Mutations in a nanobody designed against a cupin domain

The target was a cupin type-2 domain-containing protein from Bacteroidota, possibly one domain of it: MENKPLDNVFDAPGWDKIKEYYETLIEKPGFRIEKIMSSGHTSPAEGWYDQNENETVILLKGHAVIEFEKDRRVEMKTGDVLTIYAHELHKVVFTSVDPECVWVAVFWN

The starting nanobody, numbered sequentially along its chain, was: EVQLVESGGGLVQAGGSLRLSCAASGSISSVNEIGWYRQAPGKQRVVVASINSGGYIMYSNSVKGRFTISRDNAKNTVYLQMNSLKPEDTAVYYCWLFDSDDNDYWGQGTQVTVSS

Backbone model:
Amino acid sequence: MENKPLDNVFDAPGWDKIKEYYETLIEKPGFRIEKIMSSGHTSPAEGWYDQNENETVILLKGHAVIEFEKDRRVEMKTGDVLTIYAHELHKVVFTSVDPECVWVAVFWN
Amino acid sequence: EVQLVESGGGLVQAGGSLRLSCAASGSISSVNEIGWYRQAPGKQRVVVASINSGGYIMYSNSVKGRFTISRDNAKNTVYLQMNSLKPEDTAVYYCWLFDSDDNDYWGQGTQVTVSS
């Protein structure tokens, strides 16, 4: 029996948790899909993410809090899906440690 | 060991533009984070903009909407396009790189002076 190669988004052997883990799963013109793992990591207090792409992020494990302008906070639990449009300023203010956060992010135009 | 060399600083009037470049001696395609810090006289060195290994771009509040960070992995170079410059942007700008082994590298800095 021949098996197709499989990856598992929950596996991160060797991740030391000092920084978030990023892995590109696929990249094509106009979109990419990334696996992201966080464990207590947050954005710097003094800055904002500002991307040229739209981002649809799926939280597969853990829970997190994302902040937008004007102190608008969105709590994400396991299974939640959030779309952040291009140039929507945002930052991560909380990610759970136990369990760690596992995300899949789709960047699209 | 990675060496970083900044260029493009100078004197410019308020409202003007400058483009900074930072050439790295090694590959920047696999680093954890790369970007720009600045230090005004008598102040602490603070982040301006960065790109992390997931391709996420971050800007500090003070420069958002005015500055654009970009990189060219084939040339091992990171850029900072600075538009609508203000006197408070006057600082030494440092290129910064955080490699995959969690080591920090800093350039020597380039002076940017914005006159009224």
């Amino acid at each position: 029996m021949e098996n197709k190669p499989l990856d598992n988004v929950f596996d991160a052997p060797g991740w030391d948790k000092i920084k978030e883990y990023y892995e590109t799963l696929i990249e094509k013109p106009g979109f990419r899909i990334e696996k992201i793992m966080s464990s207590g990591h947050t954005s710097p207090a003094e800055g904002w993410y500002d991307q040229n792409e739209n981002e649809t992020v799926i939280l597969l494990k853990g829970h997190a809090v994302i902040e937008f302008e004007k102190d608008r906070r969105v709590e994400m639990k396991t299974g939640d899906v959030l779309t952040i449009y291009a140039h929507e300023l945002h930052k991560v203010v909380f990610t759970s440690v136990d369990p760690e956060c596992v995300w899949v992010a789709v960047f699209w135009n | 060991e990675v060496q970083l060399v900044e260029s493009g600083g100078g004197l410019v009037q308020a409202g003007g533009s400058l483009r900074l470049s930072c050439a790295a001696s090694g590959s920047i395609s696999s680093v954890n984070e790369i970007g720009w810090y600045r230090q005004a006289p008598g102040k602490q060195r603070v982040v301006v903009a960065s790109i992390n290994s997931g391709g996420y771009i971050m800007y500090s509040n003070s420069v958002k909407g005015r500055f654009t960070i970009s990189r060219d992995n084939a040339k091992n170079t990171v850029y900072l396009q600075m538009n609508s410059l203000k006197p408070e942007d006057t600082a030494v700008y440092y290129c910064w790189l955080f490699d995959s082994d969690d080591n920090d590298y800093w350039g020597q800095g380039t002076q940017v002076t914005v006159s009224s």

All structures and changes in binding described here came from computation, not from experiment.

The first step changed F to Y at position 98, in CDR3, where the phenyl ring lay against target K19. Predicted affinity was essentially unchanged, and the starting design remained the incumbent, the best design so far. Y98 also rested on K19, and its hydroxyl found no partner on the target.

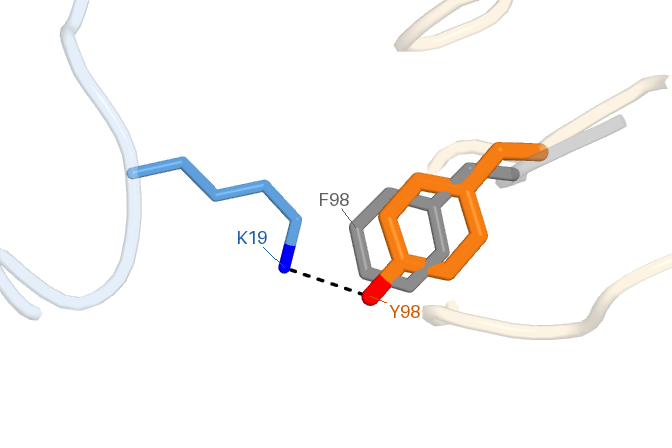
F to Y at position 98 beside target K19, with the old side chain gray, the new one orange and target residues blue. Dashes in these pictures mark polar contacts in a single prediction; the text goes by what most predictions agree on, which may be fewer bonds.

The next mutation was Y to F at position 56, in CDR2. Y56 sat among target Y22, I36, Y49, Q51, E55 and F107 and formed a hydrogen bond with E55. The change was predicted to impair binding severely and was discarded. The variant could not be placed reliably on the target. Because F lacks only the hydroxyl, the bond to E55 was probably an important anchor.

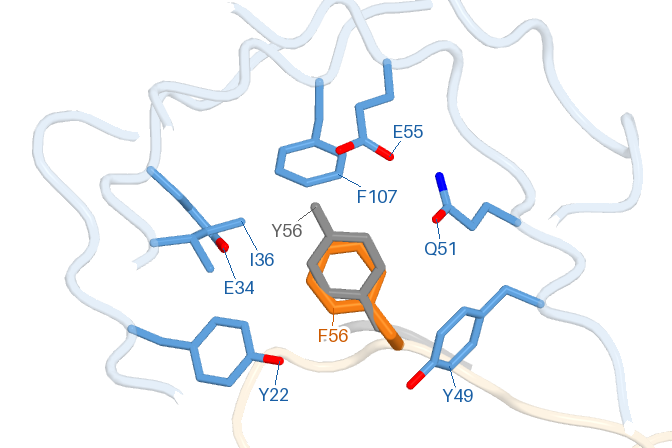
Y to F at position 56, with target Y22, E34, I36, Y49, Q51, E55 and F107.

The third step changed S to W at position 53, a CDR2 residue that only grazed target Y22. This was computed to be highly unfavorable and was not kept. No dependable binding mode emerged, perhaps because the loop had no room for an indole there.

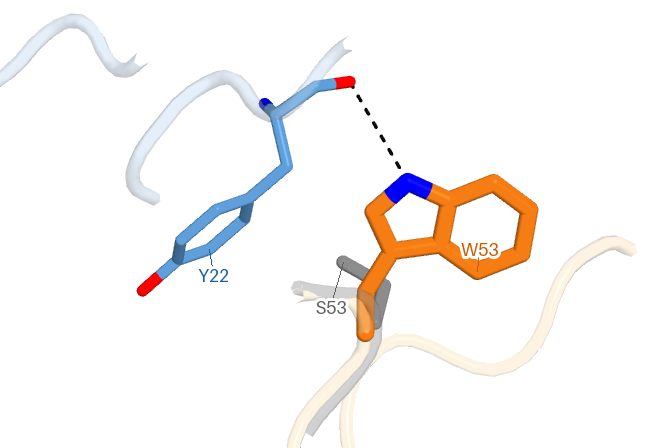
S to W at position 53, with target Y22.

Two mutations then came together, Y to R at position 56 and D to E at position 102. Y56 occupied the largely hydrophobic pocket around target E55, while D102, in CDR3, lay near the like charge of target D16. Predicted affinity fell sharply, and neither was retained. The geometry of the complex became uncertain. Loss of the tyrosine was the likelier cause, although the mutations were not tested separately.

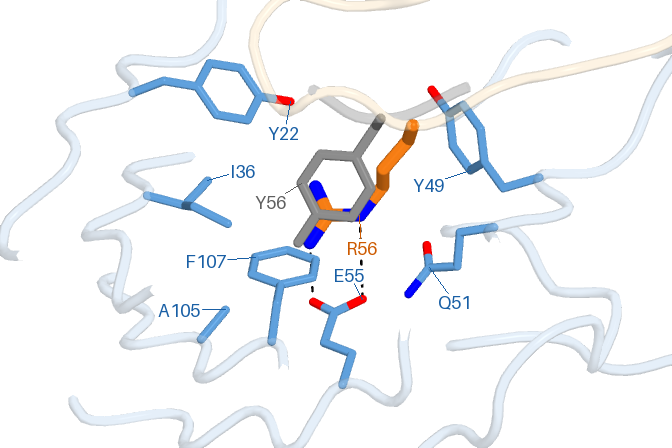
Y to R at position 56, with target Y22, I36, Y49, Q51, E55, A105 and F107.

The fifth step changed I to M at position 57, in CDR2, where the main chain was hydrogen-bonded to that of target D50. The mutation was predicted to improve binding, and the variant became the incumbent. M57 kept that bond and added one from its backbone to target Q51. Elsewhere, binder N32 replaced F98 against target K19. An unbranched side chain may have let the strand settle better, but these contacts did not clearly explain the gain.

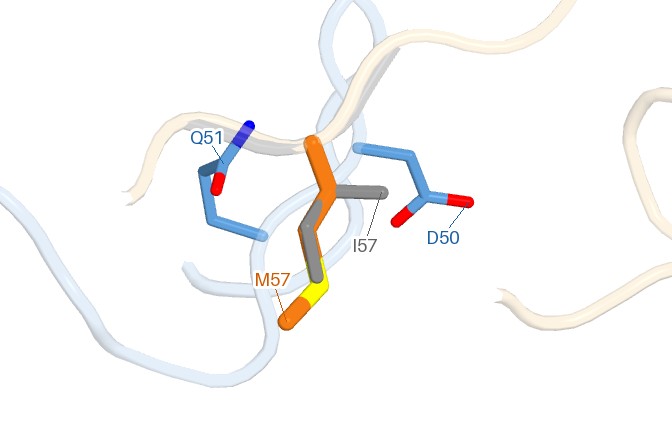
I to M at position 57, with target D50 and Q51.

The following step combined G to W at position 54 with M to L at position 57. G54, in CDR2, lay at the margin of target Y22, R32 and E34, and the backbone of M57 bonded to target D50 and Q51. The pair was computed to be strongly unfavorable and was dropped. No convincing complex was obtained. Crowding by the tryptophan was plausible, but its effect could not be separated from that of the leucine.

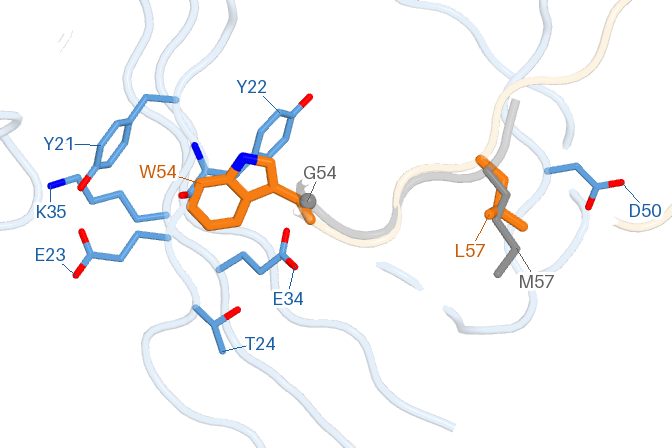
G to W at position 54 and M to L at position 57, overlaid on the incumbent's pose, with target Y21, Y22, E23, T24, E34, K35 and D50.

The seventh step changed N to D at position 32 and F to D at position 98. N32, in CDR1, rested against target K19, whereas F98 no longer made a consistent contact. Predicted affinity was higher, and both mutations entered the incumbent. Each aspartate formed a salt bridge with K19. Complementing the lysine's charge probably offered more than merely lying against it, though neither mutation could be credited individually.

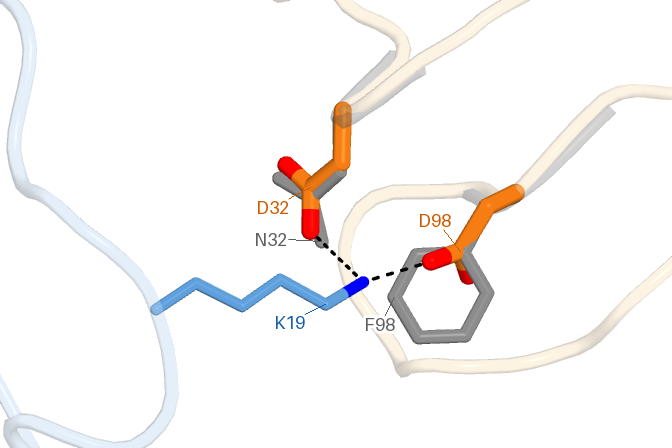
N to D at position 32 and F to D at position 98, with target K19.

Next came M to F at position 58, in CDR2, where the methionine lay across target G47, W48 and Y49. This was computed to be favorable and was carried forward. F58 preserved those contacts and also reached target P44. A flat, rigid ring likely covered this patch of glycine, proline and aromatic residues more fully than a flexible chain did.

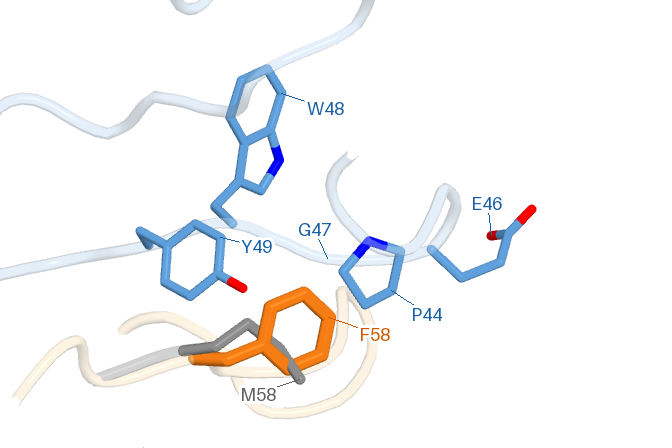
M to F at position 58, with target P44, E46, G47, W48 and Y49.

The ninth step changed G to E at position 54, whose backbone was hydrogen-bonded to target R32. Predicted affinity was much lower, so the incumbent stood. E54 kept the bond but pressed on target Y22 and brought its charge near target E34. Binder N52 lost both its hydrogen bond and its packing with Y22, and binder N61 lost its main-chain bond to target E46. The new side chain appeared to disrupt the hold of binder N52, with repulsion a possible added cost.

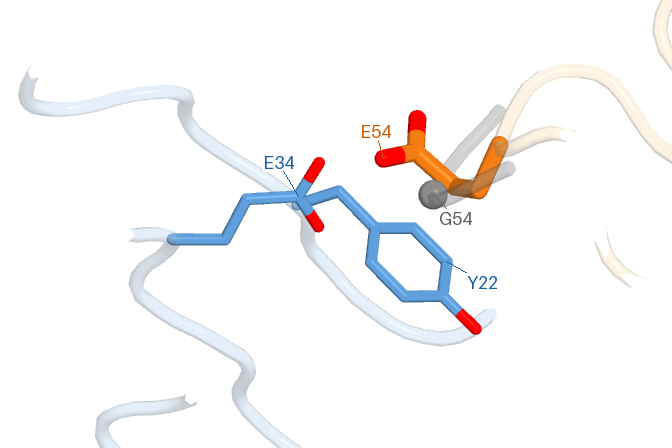
G to E at position 54, with target Y22 and E34.

Another step paired Y to D at position 56 with F to D at position 58. The former ring filled the pocket at target E55, and the latter covered target P44 and G47 to Y49. Together the mutations were predicted to impair binding greatly, and both were rejected. The model gave no trustworthy arrangement of the chains. Small, charged side chains were presumably poor substitutes on these largely nonpolar surfaces.

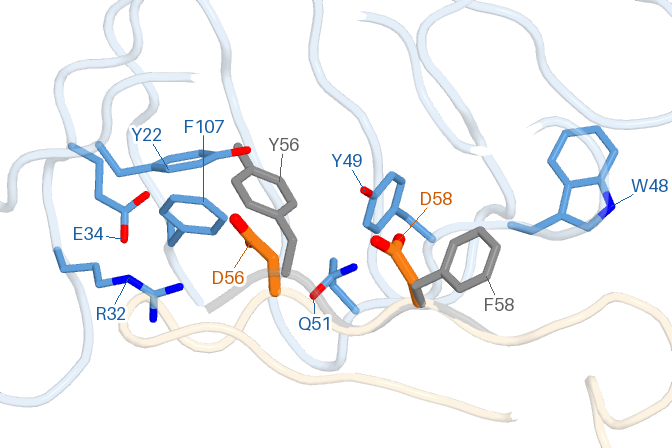
Y to D at position 56 and F to D at position 58, overlaid on the incumbent's pose, with target Y22, R32, E34, W48, Y49, Q51 and F107.

The eleventh step changed F to H at position 58, replacing the ring that lay on target P44, G47, W48 and Y49. The computed effect was about neutral, and F58 stayed. H58 touched the same residues and added a hydrogen bond to the backbone of W48. The patch thus seemed to suit a flat ring, whether polar or nonpolar.

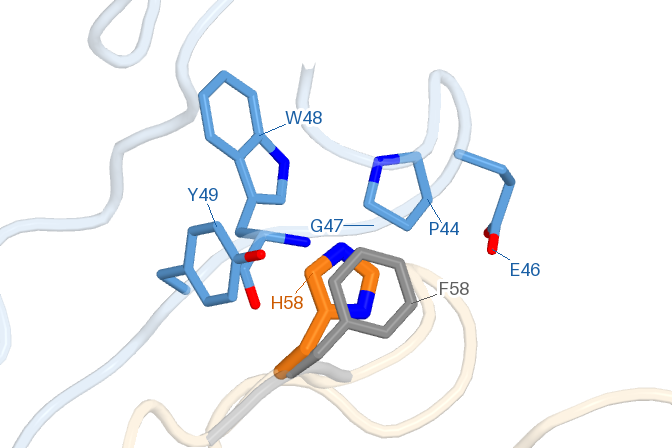
F to H at position 58, with target P44, E46, G47, W48 and Y49.

G to F at position 54 followed, at the residue whose only steady contact was its backbone bond to target R32. It was computed to be very unfavorable and was set aside. F54 kept the bond and lay against target Y22 and E34, but binder N52 lost its hold on Y22 and binder Y56 lost contact with target I36. An uncharged side chain therefore also failed, which pointed to crowding as the shared problem.

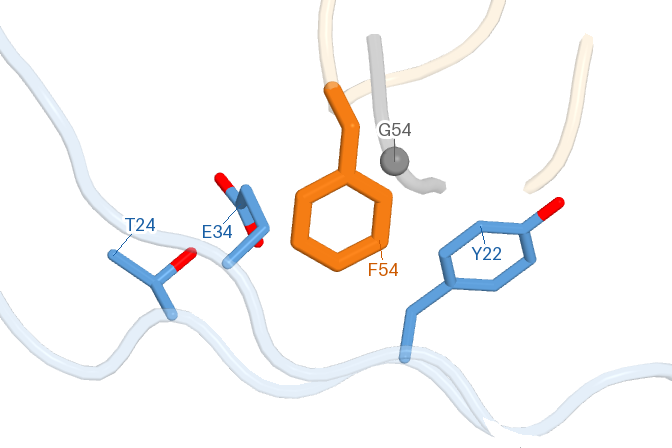
G to F at position 54, with target Y22, T24 and E34.

The thirteenth step changed N to V at position 52 and G to S at position 54. Binder N52, in CDR2, leaned on target Y22 and hydrogen-bonded to it, while G54 bonded to target R32. Predicted affinity dropped steeply, and the incumbent was retained. V52 made no lasting contact, S54 kept the R32 bond and touched Y22, and binder N61 lost its main-chain bond to target E46. Either removing the amide or adding a side chain at position 54 could have been responsible.

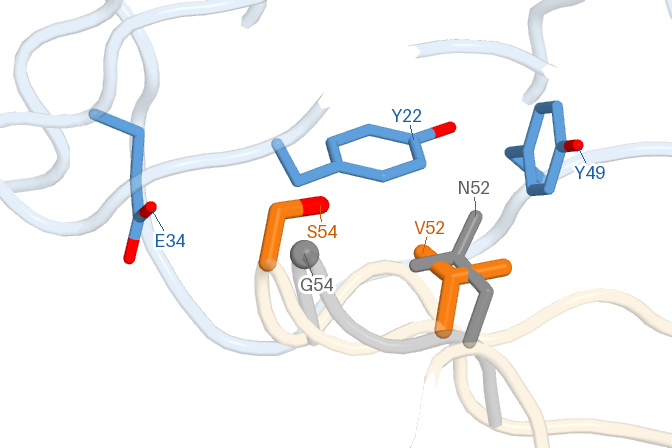
N to V at position 52 and G to S at position 54, with target Y22, E34 and Y49.

The next mutation, Y to H at position 56, replaced the residue that bonded to target E55 and contacted the surrounding pocket. It was predicted to impair binding and was not adopted. H56 still touched target Y22, Y49 and F107, but no longer I36, Q51 or E55, and it hydrogen-bonded to target E34 instead. The shorter ring apparently filled the pocket incompletely, although its substitute bond may explain why the predicted loss was milder than with phenylalanine.

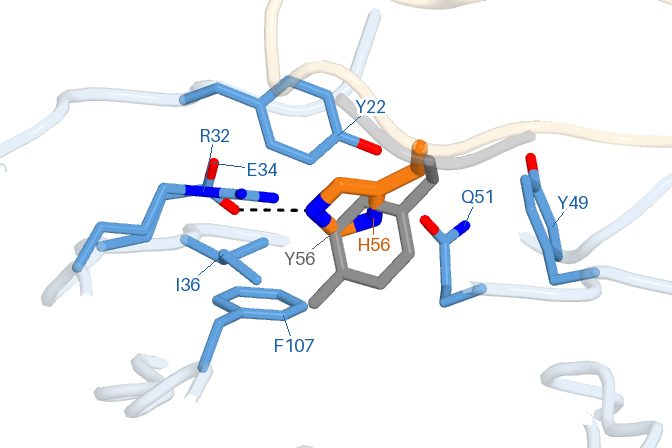
Y to H at position 56, with target Y22, R32, E34, I36, Y49, Q51 and F107.

The fifteenth step combined G to M at position 54 with Y to F at position 56, altering the residues bonded to target R32 and E55, respectively. The combination was computed to be markedly unfavorable and was discarded. M54 kept the R32 bond and spread over target Y22, E34, I36 and F107, while F56 retained only Y49, Q51 and F107. Binder N52 lost Y22, and binder N61 lost its main-chain bond to target E46. The methionine seemed to intrude on the tyrosine's pocket without making up for the lost hydrogen bonds.

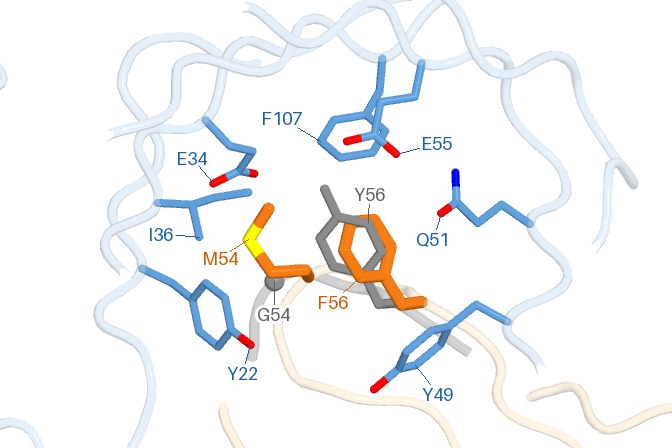
G to M at position 54 and Y to F at position 56, with target Y22, E34, I36, Y49, Q51, E55 and F107.

Y to W at position 59 altered a CDR2 residue whose backbone paired with that of target W48 and whose ring rested on target D50. Predicted affinity was far lower, and Y59 was kept. W59 preserved the pairing but lost D50. In the framework, K64 moved its salt bridge from target E69 to D50, and N61 lost its main-chain bond to target E46, which binder F58 now touched. The larger ring probably disturbed this whole edge of the interface.

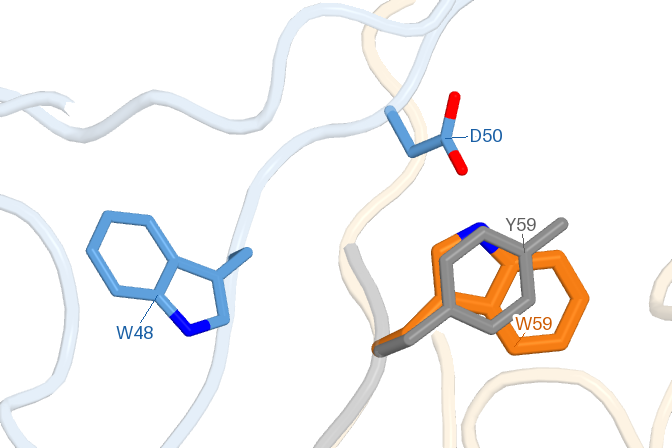
Y to W at position 59, with target W48 and D50.

The seventeenth step changed G to N at position 54, where the backbone bonded to target R32. This was predicted to impair binding severely, leaving the incumbent in place. N54 held the bond and lay against target Y22 and E34, while binder N52 and Y56 both stopped packing against Y22. Even a modest polar side chain appeared to push its neighbors off that ring.

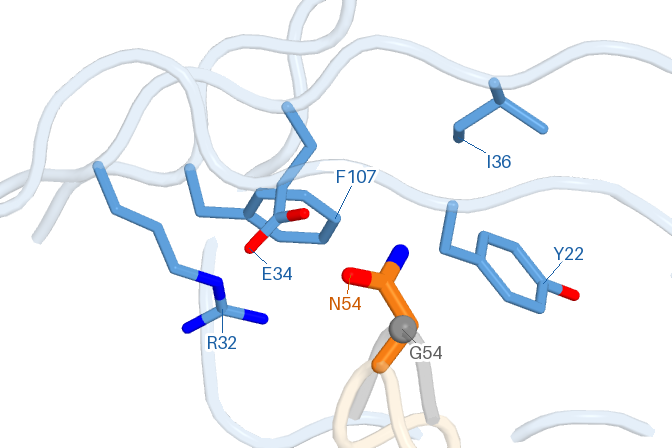
G to N at position 54, with target Y22, R32, E34, I36 and F107.

The best design overall carried D32, M57, F58 and D98. Its interface was modelled with confidence, and its predicted affinity was far higher than that of the starting nanobody. Its sequence was: EVQLVESGGGLVQAGGSLRLSCAASGSISSVDEIGWYRQAPGKQRVVVASINSGGYMFYSNSVKGRFTISRDNAKNTVYLQMNSLKPEDTAVYYCWLDDSDDNDYWGQGTQVTVSS

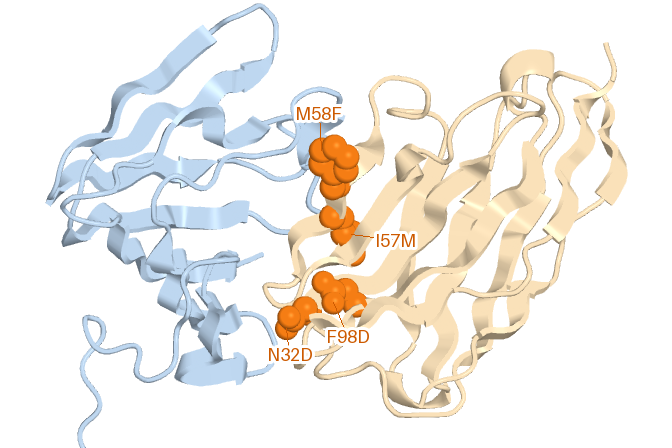
The whole final complex, with the target pale blue, the binder pale orange and side chains that differ from the start as orange spheres.

For this target, the predictions favored an interface carried by CDR2. Position 56 called for tyrosine, with its ring among target Y22, I36, Y49 and F107 and its hydroxyl bonded to E55. Binder N52 held target Y22, and position 54 was best left as glycine, since every variant with a side chain there fared much worse. Positions 57, 59 and 61 paired through their backbones with target D50, W48 and E46, with methionine preferred to isoleucine at 57 and tyrosine to tryptophan at 59. Position 58 favored a flat ring, F or H, over target P44 and G47 to Y49.

Around this core, the predictions favored aspartates at binder positions 32 and 98 facing target K19, which binder D102 also bridged in the best design, while binder K64 paired with target E69. They argued against added bulk at positions 53, 54 and 59, against replacing Y56, and against gaining new contacts at the expense of the existing ones with target Y22 and E55.